# Mutating a minibinder against a YbjN domain-containing protein

The target was a YbjN domain-containing protein from Bacteroidales.

Target sequence: MNLNDLMLDYLRKEGYRPDVTNFGIAFKVEGLTFLYLKDDNDDQYFRLMMPGIYDVTDDNEFAVLRALNETNGSLKVVKLYTMGEGDDRDVWVAFEILADSTPELADFVPRAISLLRAGRQDFYNRLQED

Starting binder: MSEEELELLRKAARKLGKNIIRLIAASNGKNLSEEELDKAVDEASYEELKFVLFVATGVESSEVSVEEVNAILKR

All structures and outcomes here are model predictions, and none has been tested experimentally.

## Trial 1: Position 55

With alanine in place of Val55, expected binding was on par with the starting design's, so the start remained the current lead. Valine, on the binder's third helix, had touched target Leu35 and Pro51, while alanine reached only Leu35. Gains elsewhere, including a salt bridge from binder Arg22 to target Asp88, may have compensated.

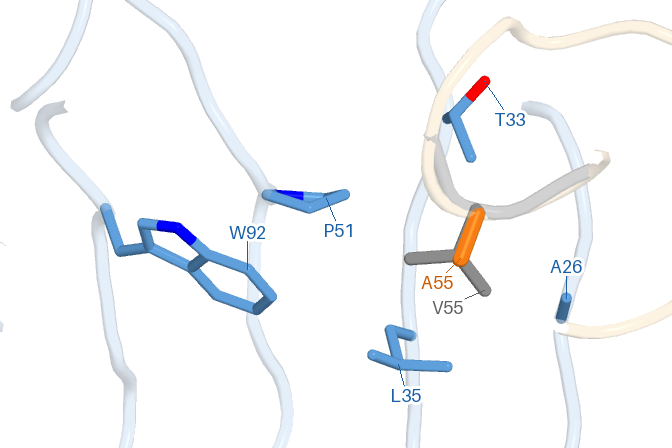
Alanine (orange) in place of Val55 (gray), with target residues including Leu35 and Pro51 in blue. The close-ups each come from a single predicted structure, whose polar contacts are dashed; only those that persist from model to model count as bonds in the text.

## Trial 2: Positions 27, 47 and 51

Checked in silico, lysine in place of Ser27, arginine in place of Glu47 and tyrosine in place of Phe51 looked like a major downgrade. The variant could not be placed reliably on the target. Previously, binder Ser27 had hydrogen-bonded to target Arg47, and binder Phe51 had nestled among target residues including Phe23, Ile25 and Leu35. Charge repulsion or a poorly accommodated hydroxyl was plausible, but neither was isolated.

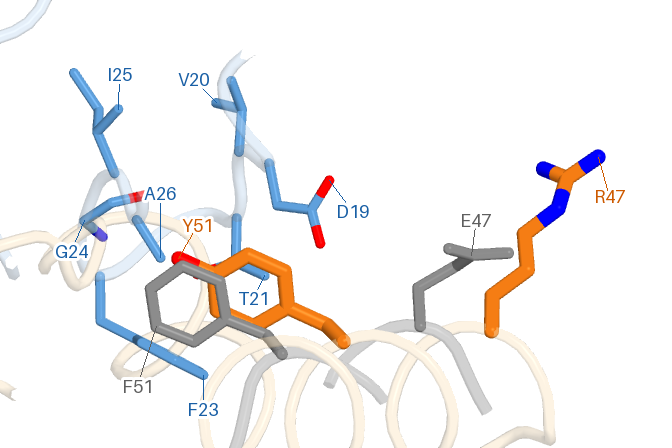
Tyrosine in place of Phe51 and arginine in place of Glu47, overlaid on the earlier pose near target Thr21, Phe23 and Ile25.

## Trial 3: Position 47

With methionine in place of Glu47, predicted binding was maintained, and the lead stood. Both side chains only grazed target Thr21, so the extra hydrophobicity probably had little to work with.

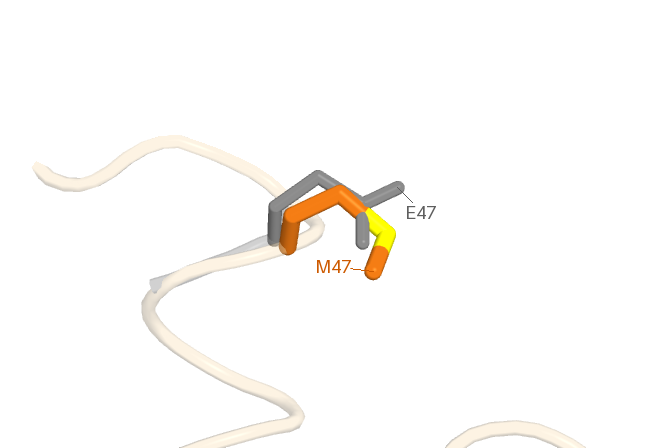
Methionine in place of Glu47, with no target residue close enough to draw.

## Trial 4: Positions 23 and 44

Set against the current lead, a variant with alanine in place of Leu23 and methionine in place of Ala44 had superior computed binding, and it took over. Leucine, on the first helix, had contacted target Leu37, Met49, Met83 and Trp92, of which alanine kept only Trp92. Meanwhile, the longer methionine let a previously unengaged binder loop position reach target Phe23, and binder Arg22 gained a salt bridge to target Asp88. Covering an aromatic ring with a flexible nonpolar side chain may have helped, though the credit belonged to the pair.

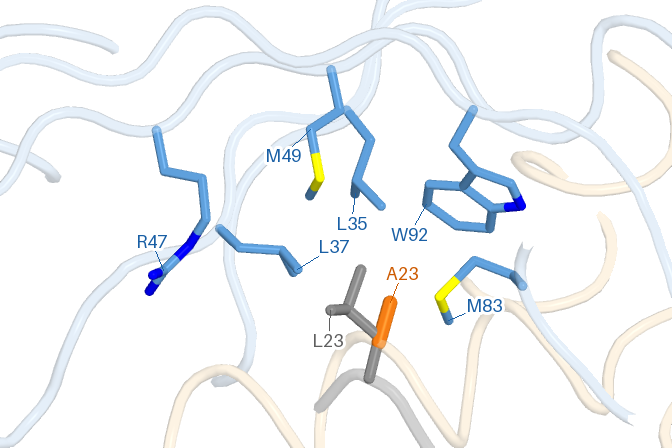
Alanine in place of Leu23, near target Leu37, Met49, Met83 and Trp92.

## Trial 5: Positions 48 and 61

For tyrosine in place of both Glu48 and Ser61, expected binding was far weaker than the current lead's. Binder Tyr48 still touched target Phe23 but lacked glutamate's hydrogen bond to target Asn22. Binder Ser61 had held target Asp19 through backbone and side-chain hydrogen bonds, whereas tyrosine made no lasting contact. The rings may have been too bulky for these polar sites.

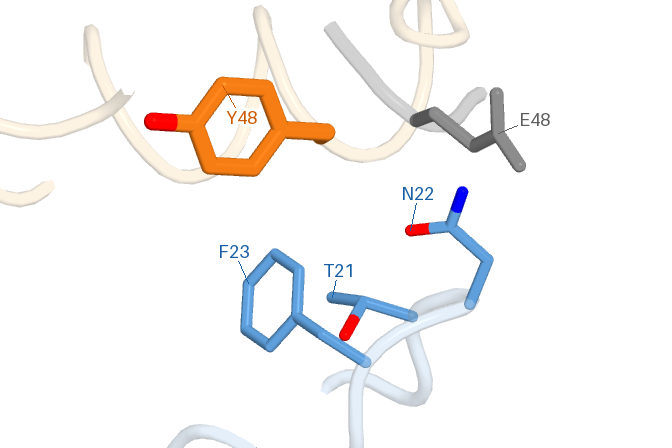
Tyrosine in place of Glu48, beside target Thr21, Asn22 and Phe23.

## Trial 6: Positions 34 and 60

Lysine in place of Glu34 with proline in place of Glu60 looked like a wash in silico, and neither was kept. The first mutation removed a negative charge near target Glu85 and Asp88, while the second gave up a salt bridge to target Arg17. The effects may have cancelled.

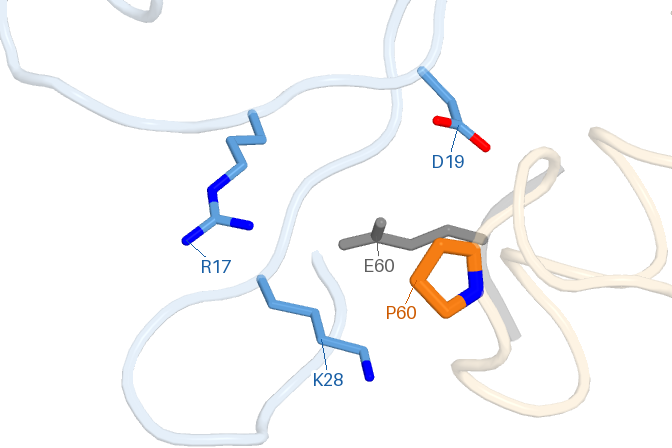
Proline in place of Glu60, near target Arg17, Asp19 and Lys28.

## Trial 7: Position 55

With alanine in place of Val55, now on the trial 4 design, predicted binding was enhanced, and this became the current lead. Alanine again kept target Leu35 and let go of Pro51, but this time binder Ile20 picked up that proline. Binder Ile24 also reached target Leu37, and binder Ser27 regained its bond to target Arg47. The same mutation had been neutral in trial 1, so its value apparently depended on the changes adopted since.

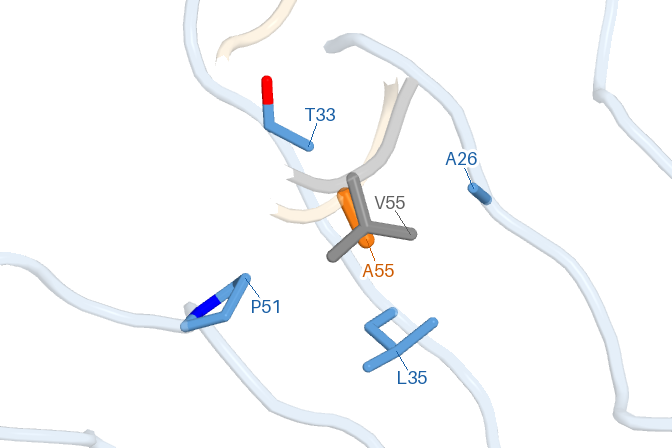
Alanine in place of Val55, near target Ala26, Thr33, Leu35 and Pro51.

## Trial 8: Positions 34, 48 and 62

Compared with the current lead, aspartate in place of Glu34, leucine in place of Glu48 and glycine in place of Ser62 gave far inferior modelled binding. The binder shifted, its Leu48 only skimmed target Phe23, and its Ile20 lost target Pro51 and Trp92. Binder Asp34 still faced a negative charge. Position 62 had no stable contact either way, although glycine might have loosened the loop.

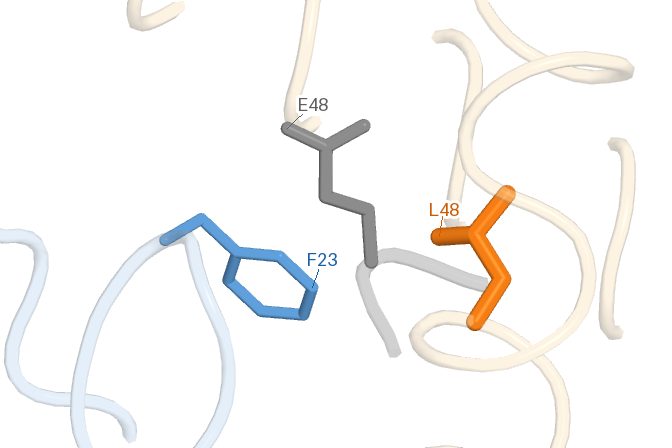
Leucine in place of Glu48 beside target Phe23, with the old binder overlaid on the new pose.

## Trial 9: Positions 48 and 70

For glutamine in place of Glu48 and arginine in place of Asn70, expected binding matched that of the current lead, which stayed. Glutamine kept the contact with target Phe23 and added a hydrogen bond to target Asn22, without evident benefit. Position 70, on the fourth helix, did not engage the target.

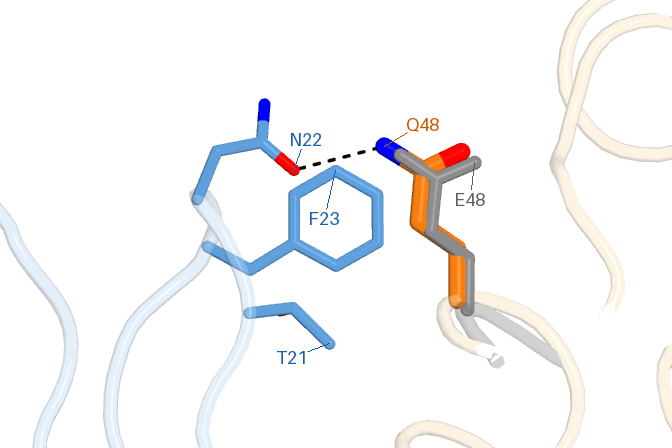
Glutamine in place of Glu48, beside target Thr21, Asn22 and Phe23.

## Trial 10: Position 33

Checked in silico, asparagine in place of Ser33 looked neutral and was not adopted. Neither loop residue held on to the target, and losing contacts elsewhere, with target Leu37 and Asp40, had no apparent cost.

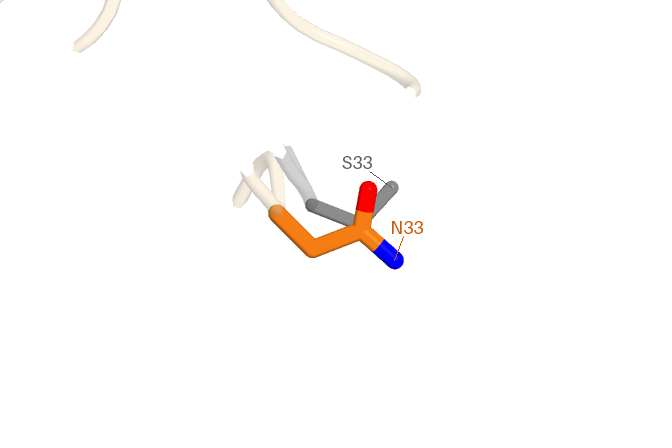
Asparagine in place of Ser33, with no target residue near enough to show.

## Trial 11: Positions 1 and 51

With proline in place of Met1 and tryptophan in place of Phe51, predicted binding held steady, leaving the lead unchanged. Position 1 stayed out of the interface. Tryptophan retained phenylalanine's partners, added target Val20 and hydrogen-bonded to the backbone of target Asp19. The site seemed to accept a larger aromatic, though binder Ile20 and Ile24 lost some packing.

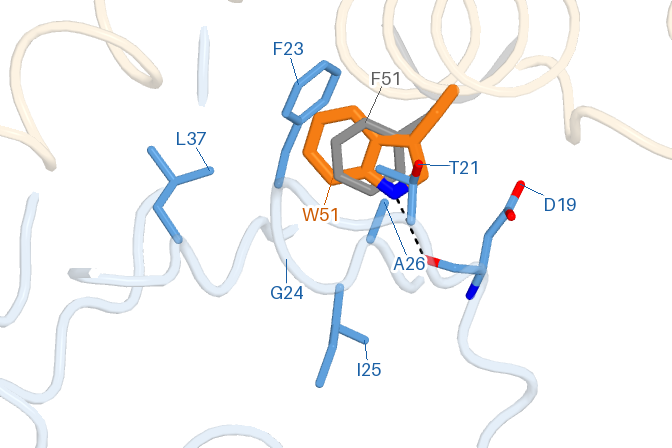
Tryptophan in place of Phe51, among target Asp19, Thr21, Phe23 and Ile25.

## Trial 12: Positions 19, 22 and 51

Against the current lead, glutamine in place of both Asn19 and Arg22, plus serine in place of Phe51, gave far inferior computed binding. No dependable bound arrangement emerged. Binder Asn19 had hydrogen-bonded to target Asp90 and the backbones of Met83 and Asp88, a network that a longer amide might not fit. The other mutations removed a salt-bridging charge and a broadly packed ring, so any of the three could have contributed.

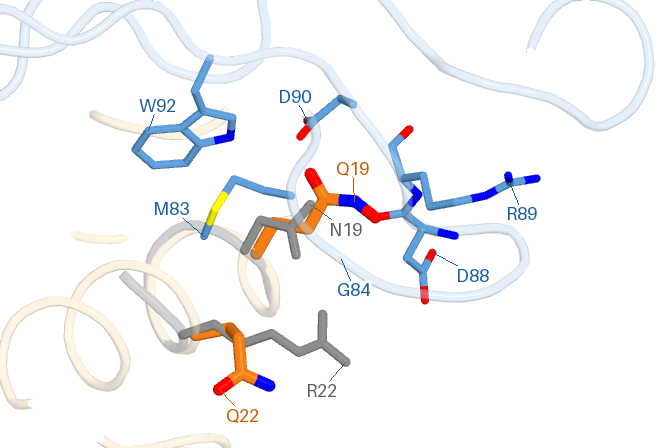
Glutamine in place of Asn19 and Arg22, near target Met83, Asp88, Asp90 and Trp92.

## Trial 13: Positions 28, 48 and 61

For glutamine in place of both Asn28 and Glu48, plus proline in place of Ser61, expected binding was stronger, and the variant became the current lead. Binder Gln48 hydrogen-bonded to target Asn22, and Pro61 rested against target Asp19 where serine had made a hydrogen bond. Binder Gln28 made only glancing contacts, but neighbouring Ser27 traded target Arg47 for bonds to the backbones of target Lys38 and Asp40. Since Gln48 had brought no gain in trial 9, the other mutations probably mattered, perhaps by reseating Ser27 or stiffening the loop at 61.

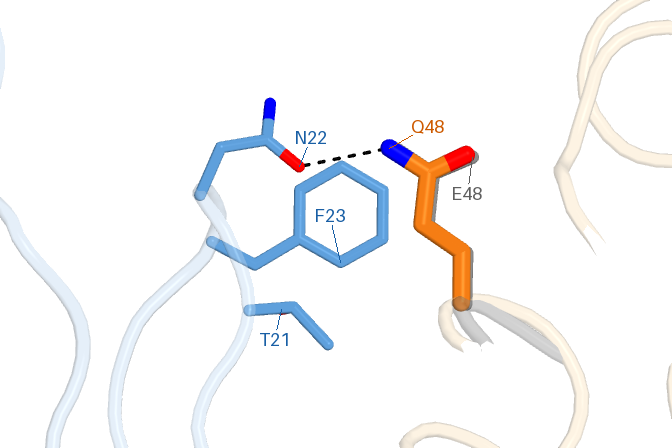
Glutamine in place of Glu48, shown with target Thr21, Asn22 and Phe23.

## Trial 14: Position 13

Leucine in place of Ala13 looked like a wash in the model and was left behind. Neither side chain engaged the target from this part of the first helix.

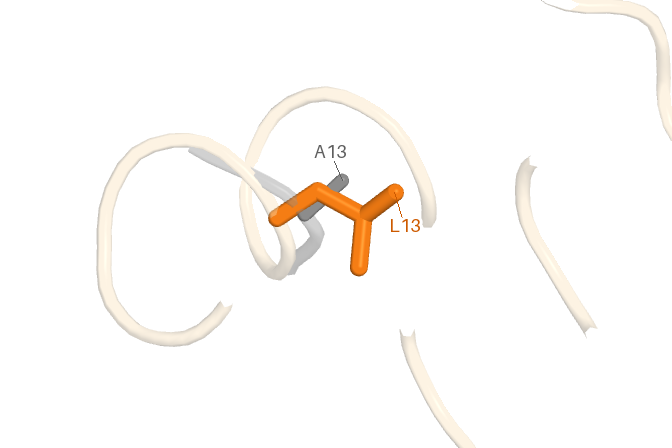
Leucine in place of Ala13, with no target residue within drawing range.

## Trial 15: Positions 47 and 54

With arginine in place of Glu47 and methionine in place of Phe54, predicted binding was reduced. Arginine gained a hydrogen bond to the backbone of target Val20. Methionine kept target Ala26, Phe27 and Lys28 but lost Asp19 and Thr33, and binder Glu60 lost its salt bridge to target Arg17. A flat ring probably covered these strands better, although that mutation was not tried alone.

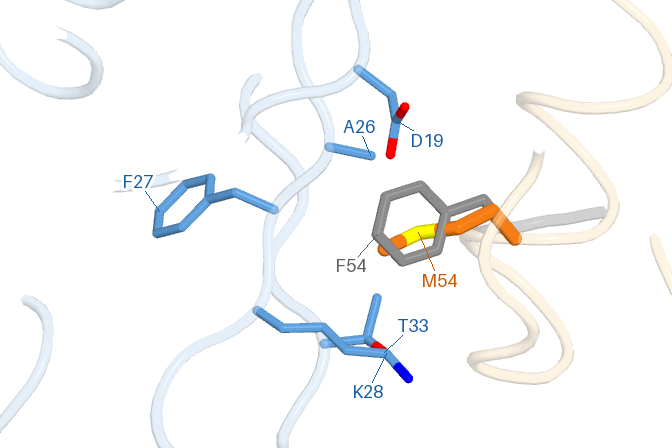
Methionine in place of Phe54, near target Asp19, Ala26, Phe27, Lys28 and Thr33.

## Trial 16: Position 55

Set against the current lead, glutamate in place of Ala55 had far inferior modelled binding. Glutamate touched target Pro51 instead of Leu35, and binder Ser27, Phe51 and Glu60 each lost a partner. As valine and alanine had both been accommodated, the likely problem was a longer, charged side chain on a nonpolar patch.

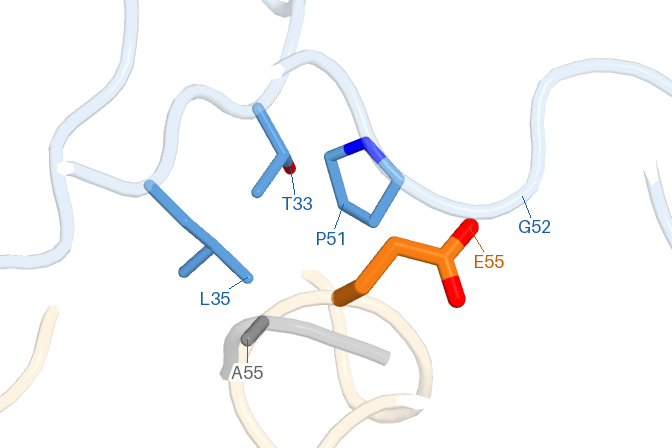
Glutamate in place of Ala55, near target Thr33, Leu35, Pro51 and Gly52.

## Trial 17: Positions 24, 44 and 48

For methionine in place of Ile24, leucine in place of Met44 and tryptophan in place of Gln48, expected binding was far weaker than the current lead's. All the replaced residues had touched target Phe23. Leu44 no longer did, Met24 lost target Leu37, and Trp48 touched target Asn22 without hydrogen-bonding to it. Binder Asn19 and Ile20 also lost contacts, suggesting that reshaping this cluster disturbed the wider interface.

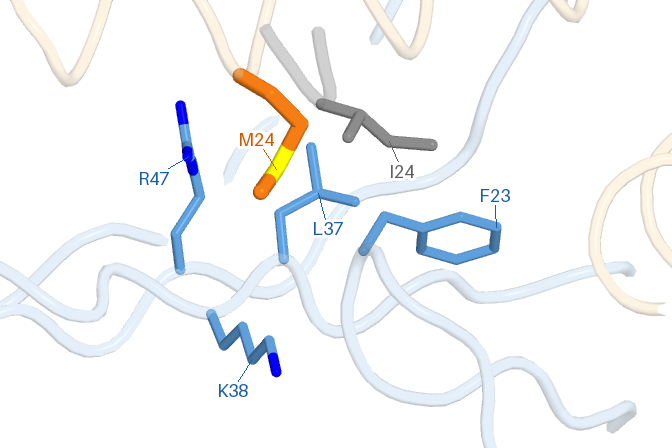
Methionine in place of Ile24, near target Phe23, Leu37, Lys38 and Arg47.

## What this target wants from a binder

The best design came from trial 13 and was predicted to bind far better than the start. It carried the new residues Ala23, Gln28, Met44, Gln48, Ala55 and Pro61.

Final binder: MSEEELELLRKAARKLGKNIIRAIAASQGKNLSEEELDKAVDEMSYEQLKFVLFAATGVEPSEVSVEEVNAILKR

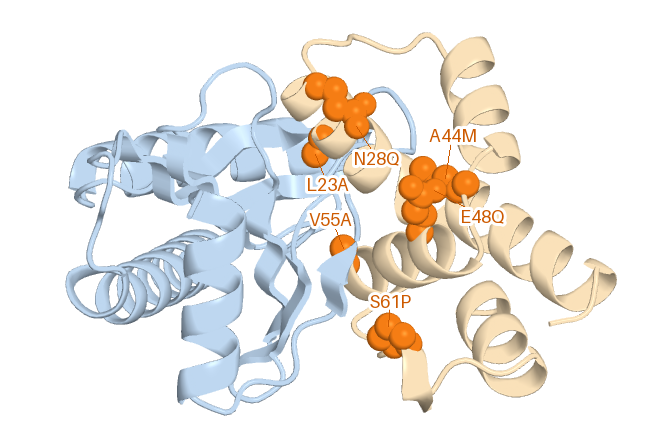
The final complex, with the target pale blue, the binder pale orange and side chains that differ from the start as orange spheres.

The predictions favor aromatics at binder positions 51 and 54, lying across the target strands around Ala26, with a small nonpolar residue at 55 against target Leu35. Around target Phe23, they favor binder Ile24 and Met44, plus glutamine or glutamate at 48, either of which can hydrogen-bond to target Asn22.

On the binder's first helix, the favored arrangement has Asn19 bonding to target Met83, Asp88 and Asp90, Ile20 and Ala23 against target Trp92, and positive Lys18 and Arg22 pairing with target Asp88. Small, polar Ser27 bonds to the target backbone. In the binder loop, Gly58 and Glu60 engage target Lys28 and Arg17 respectively, and Pro61 meets target Asp19.

The predictions argue most directly against glutamate at binder position 55. Less certainly, because these mutations came in combinations, they also disfavor removing the rings at 51 or 54, putting leucine or an aromatic at 48, adding bulk at 61, and disturbing Asn19, Arg22 or Ser27.